Scientist: Our target is a carrier domain-containing protein from Bacillota, possibly just one domain of it.

Its sequence is: MQQSPVTVEQIITMISEVKQDPSCLTRLDRDSDIIHDAGLDSIQLIHFILRVEDDFNVEIDFEEFDMEHLGSIQAFCNFVSLEANQGQAVEEQVKTV

The starting minibinder, 85 residues long, is: SLEDQILVAKAEAFFIDPMGSVPSLRGEPVDENLVDEYERLAKEALSVVQAPVPDVERVKELSKQIVHALYKIIKDILRKKAENQ

What is the site like?

Colleague: It is a hydrophobic patch, including the target's Ile46, Leu50, Phe62, Phe65 and Met67, bordered by acidic residues. The binder meets it with helices 1 and 3. All structures and binding outcomes here are computed, not measured.

Scientist: Each step builds on the parent, the best design so far. Does K60I strengthen or weaken the complex?

Colleague: It is predicted to weaken it. Lys60, on helix 3, only grazes the target's Met67, and isoleucine finds no steady partner. Losing positive charge near an acidic target may matter, but the contacts explain little.

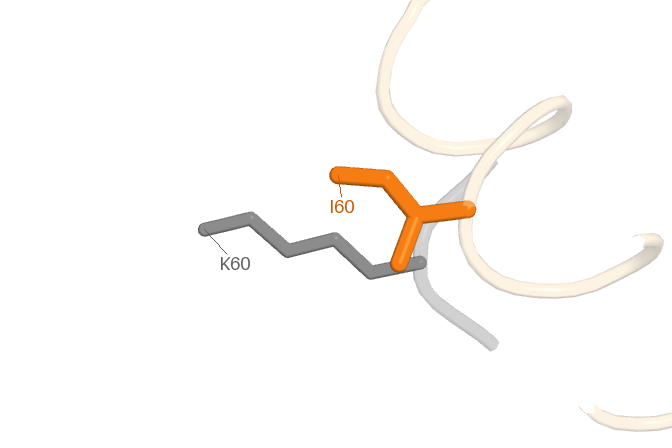
K60I, with no target residue near enough to draw; close-ups show old side chains in gray, new ones in orange and target residues in blue. Throughout, dashed lines are the polar contacts of just the one model drawn; a bond that most other predictions lack is treated as absent in the text.

Scientist: Does K10H do anything to binding at all?

Colleague: Not really; it is modelled as neutral, so the parent stays. On helix 1, histidine keeps lysine's contact with the target's His36 but loses the salt bridge to Asp33, suggesting that bridge is dispensable.

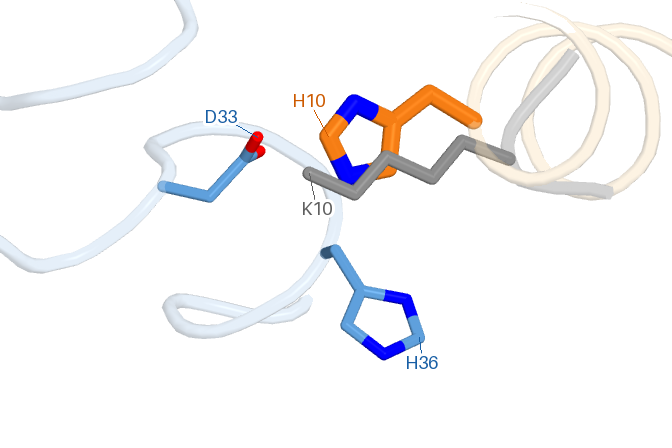
K10H beside the target's Asp33 and His36.

Scientist: Should Q65K go into the affinity-maturation round?

Colleague: It's optional, and is left out; predicted binding seems unaffected. Neither side chain at this helix 3 position steadily touches the target.

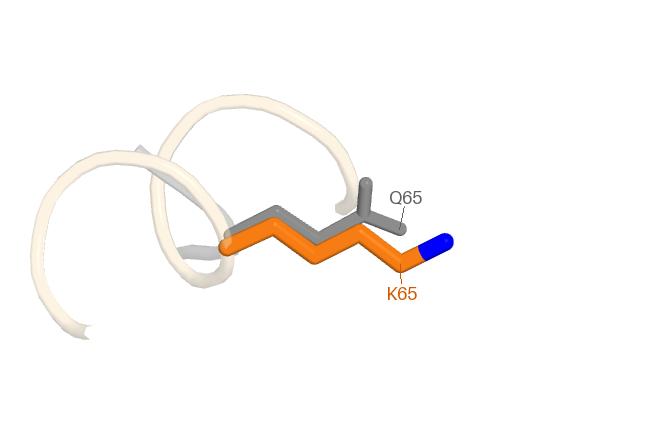
Q65K, with no target residue close enough to draw.

Scientist: Does K10A+Y71I strengthen or weaken the complex?

Colleague: It weakens the predicted complex greatly, leaving no reliable binding arrangement. In the parent, Lys10 pairs with the target's Asp33, while Tyr71 on helix 3 lies against the target's Ile46, Ile49, Leu50 and Phe62 and hydrogen-bonds to Glu53. Isoleucine lacks that reach and hydroxyl, and alanine lacks the charge, so either replacement could contribute.

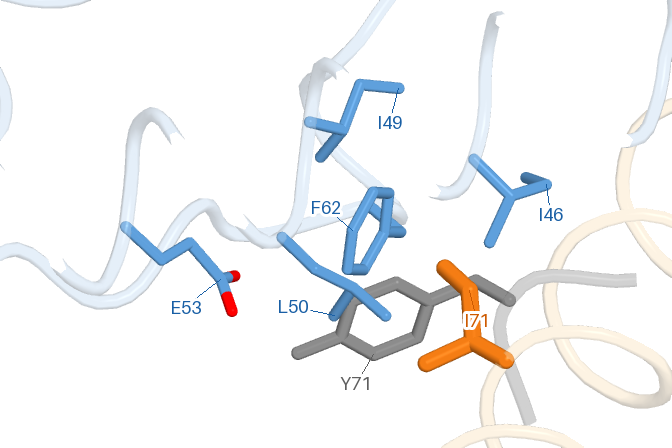
Y71I among the target's Ile46, Ile49, Leu50, Glu53 and Phe62.

Scientist: Does P23E do anything to binding?

Colleague: Not really, by prediction, and the parent stands. Neither proline nor glutamate engages the target from this spot in helix 1.

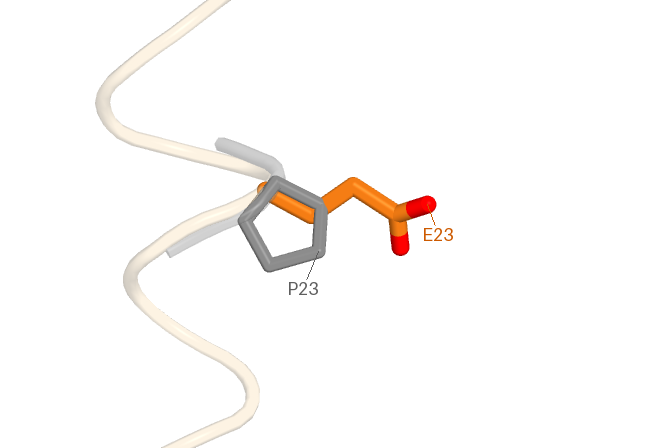
P23E, with no target residue within drawing range.

Scientist: Should V67W+I74F go into the maturation round?

Colleague: No; it seems to undermine predicted binding severely. On helix 3, Val67 touches the target's Phe65 and Met67, and Ile74 its Ile46. Tryptophan leaves Met67 and reaches target residues including Leu45 and Ile46, while phenylalanine adds Ile43, His47 and Leu50. But the binder's Phe14, Leu70 and Tyr71 each lose a contact, so the combined bulk may disturb the fit.

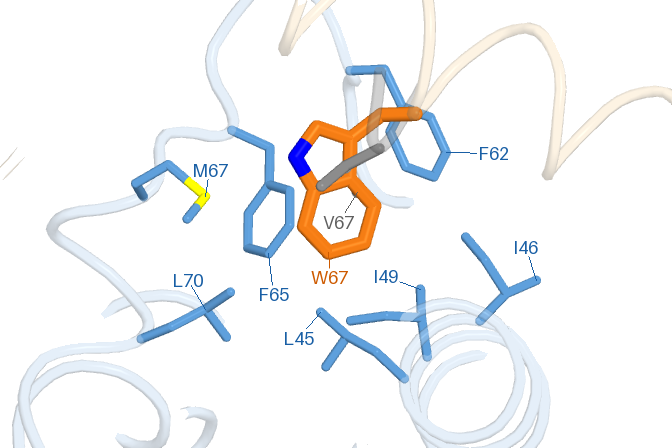
V67W with target residues including Leu45, Ile46, Phe62, Phe65 and Met67.

Scientist: Does H68K strengthen or weaken the complex?

Colleague: It weakens it in the model. His68, on helix 3, rests against the target's Phe62, whereas lysine merely brushes Glu63. The binder's Val67 also loses the target's Phe65. A ring may sit better there in this parent.

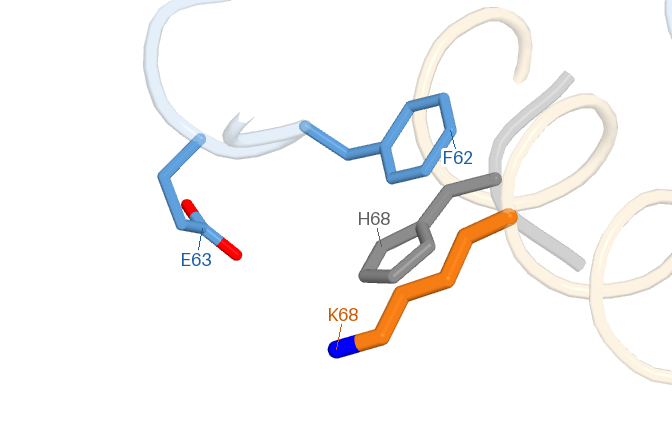
H68K near the target's Phe62 and Glu63.

Scientist: Does P23E+S63W do anything to binding?

Colleague: Yes, it strengthens predicted binding, and both replacements enter the parent. Ser63, on helix 3, touches only the target's Met67; tryptophan also covers its Phe65, Asp66 and Leu70. The binder's Leu7, Lys64 and Val67 gain contacts too. Since P23E alone is neutral, the broad ring covering hydrophobic surface probably supplies the gain.

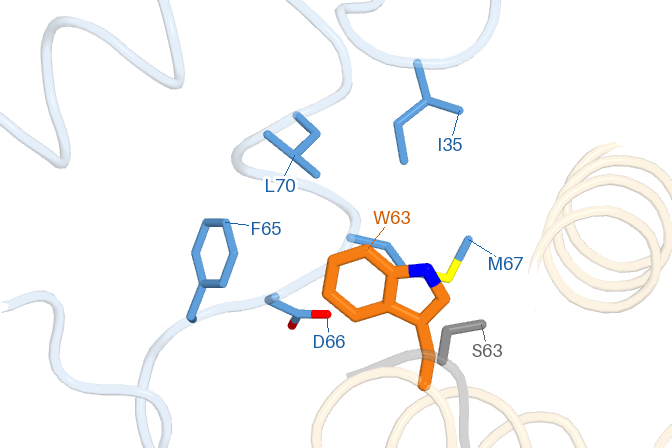
S63W with the target's Ile35, Phe65, Asp66, Met67 and Leu70.

Scientist: Should G27K go into the maturation round?

Colleague: Yes; it seems to boost computed binding, and is carried forward. Neither residue at this helix 1 position steadily contacts the target. The binder's Leu70 regains the target's Ser42 and Ile43, while its Pro18 loses Ser42. Better helix propensity or favorable charge could help, though the contacts don't settle it.

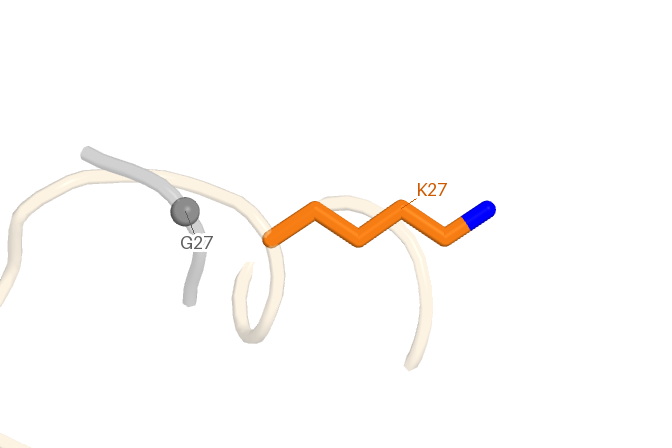
G27K, with no target residue near enough to show.

Scientist: Does W63F strengthen or weaken the complex?

Colleague: It is expected to weaken it, so Trp63 stays. Phenylalanine keeps the target's Met67 and Leu70 and adds Ile35, but gives up Phe65 and Asp66. The smaller ring apparently cannot span the same patch.

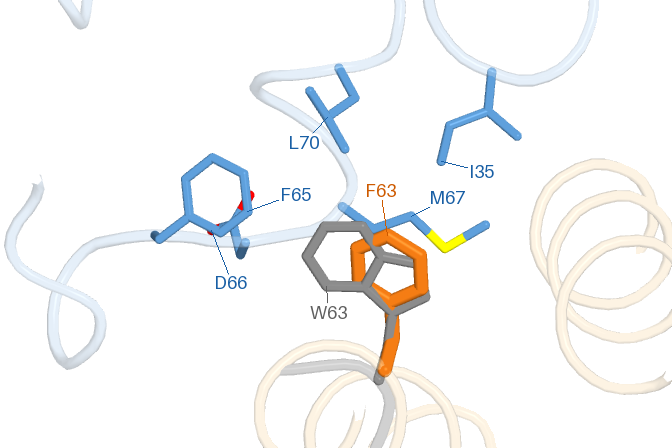
W63F with the target's Ile35, Phe65, Asp66, Met67 and Leu70.

Scientist: Does K10R do anything to binding at all?

Colleague: Yes, it weakens predicted binding sharply. Arginine keeps both the salt bridge to the target's Asp33 and the contact with His36. Elsewhere, the binder's Asp17 loses its hydrogen bond to the target's Ser42 backbone, and the binder's Leu70 leaves Ile43. The larger charged group may shift helix 1, but the size of the drop is not fully explained.

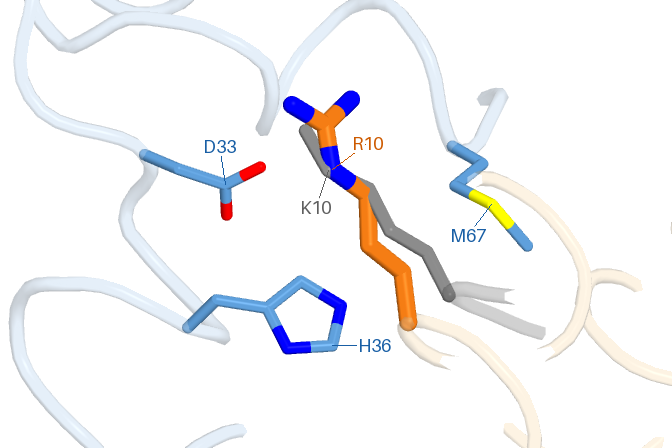
K10R beside the target's Asp33, His36 and Met67.

Scientist: Should D17S go into the maturation round?

Colleague: No; it seems to undermine modelled binding. Asp17, on helix 1, hydrogen-bonds to the backbone and side chain of the target's Ser42, while serine only skims Asp41 and Ser42. It is probably too short to stand in for the carboxylate.

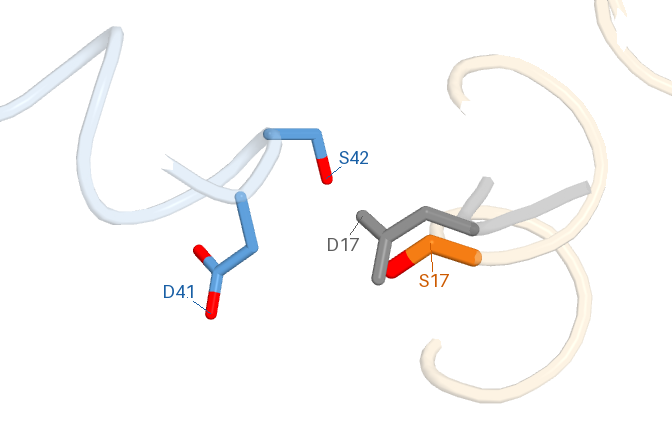
D17S near the target's Asp41 and Ser42.

Scientist: Does P18V strengthen or weaken the complex?

Colleague: It strengthens the predicted complex and joins the parent. Proline has no steady target contact, and valine only grazes the target's Ser42. The binder's Leu25 now meets the target's Ile43 as the binder's Leu70 leaves it. Replacing proline restores a backbone hydrogen-bond donor, which may let helix 1 settle better.

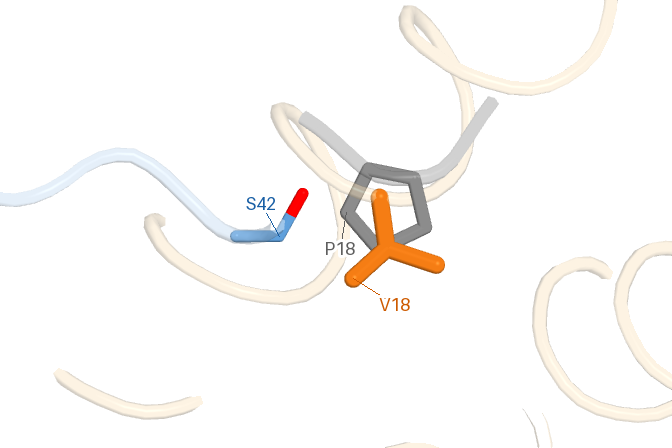
P18V beside the target's Ser42.

Scientist: Does H68W do anything to binding?

Colleague: Not really; it is computed to be neutral, and His68 stays. Both rings lean on the target's Phe62, and the larger finds no new partner.

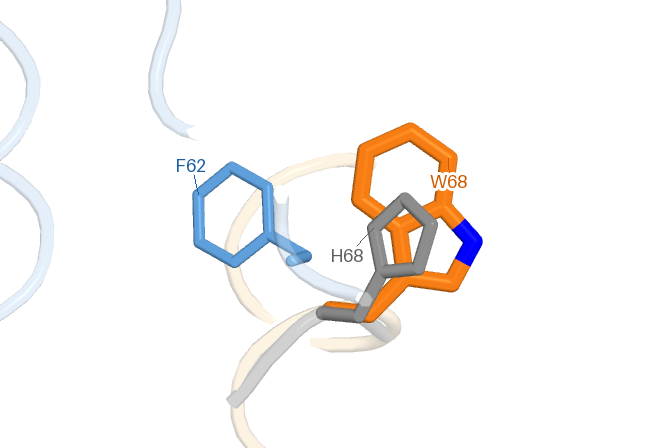
H68W beside the target's Phe62.

Scientist: Should Q5R+H68K go into the maturation round?

Colleague: It's optional; predicted binding seems unaffected, so the parent is unchanged. Position 5, on helix 1, has no steady target contact either way. Lys68 now keeps the contact with the target's Phe62 and forms a salt bridge with Glu63. That may explain why it fares better than before, but Arg5 and the changed parent complicate the comparison.

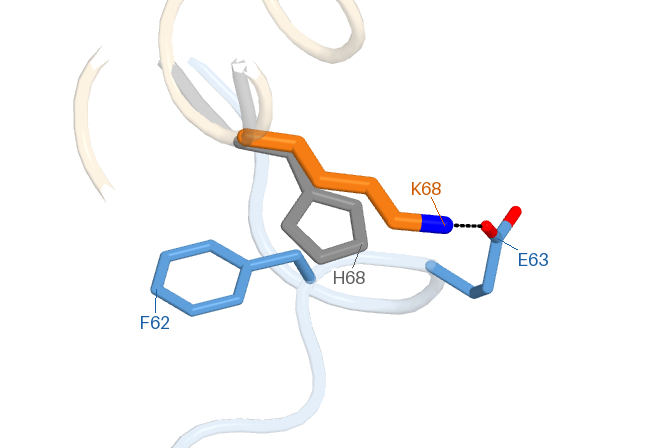
H68K with the target's Phe62 and Glu63.

Scientist: Does K75I+L78K strengthen or weaken the complex?

Colleague: It does neither in the prediction, and is not kept. On helix 3, position 75 still rests on the target's Leu50, and position 78 still only brushes it. Lysine's hydrocarbon stem may serve about as well as a branched side chain here.

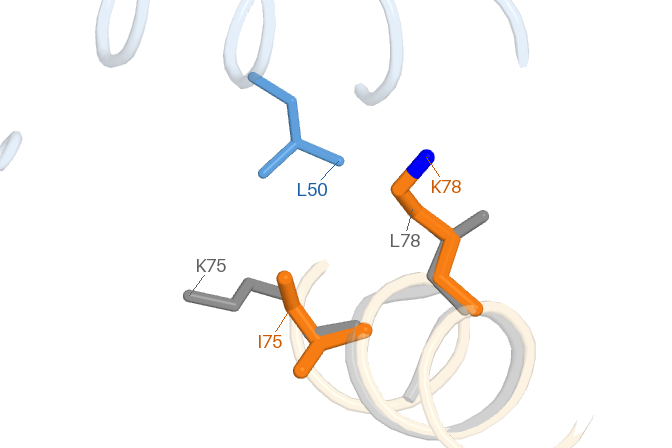
K75I+L78K near the target's Leu50.

Scientist: Which design comes out best overall?

Colleague: The one carrying P18V+P23E+G27K+S63W, which has a confidently modelled interface and is predicted to bind far better than the start.

Its sequence is: SLEDQILVAKAEAFFIDVMGSVESLRKEPVDENLVDEYERLAKEALSVVQAPVPDVERVKELWKQIVHALYKIIKDILRKKAENQ

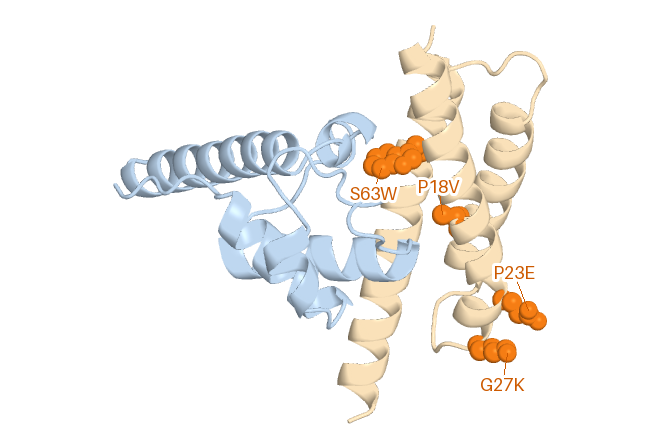
The final complex, with the target pale blue, the binder pale orange and side chains that differ from the start as orange spheres.

Scientist: So what does this target want from a binder?

Colleague: The predictions favor a fitted hydrophobic face on helix 3, with tryptophan at 63 over the target's Phe65 and Met67. The best design also keeps Tyr71 reaching the target's Glu53, aliphatic residues at 67, 70 and 74, and His68 against the target's Phe62, where tryptophan does about as well.

On helix 1, Phe14 covers the target's Ile35 and Leu45. The predictions favor aspartate at 17 to hydrogen-bond with the target's Ser42, and lysine or histidine at 10. They also prefer valine to proline at 18 and lysine to glycine at 27, despite little direct contact.

They disfavor arginine at 10, serine at 17, isoleucine at 60 and a smaller ring at 63, along with shrinking 10 and 71 together or enlarging 67 and 74 together. Lysine at 68 offers no predicted gain and can cost binding.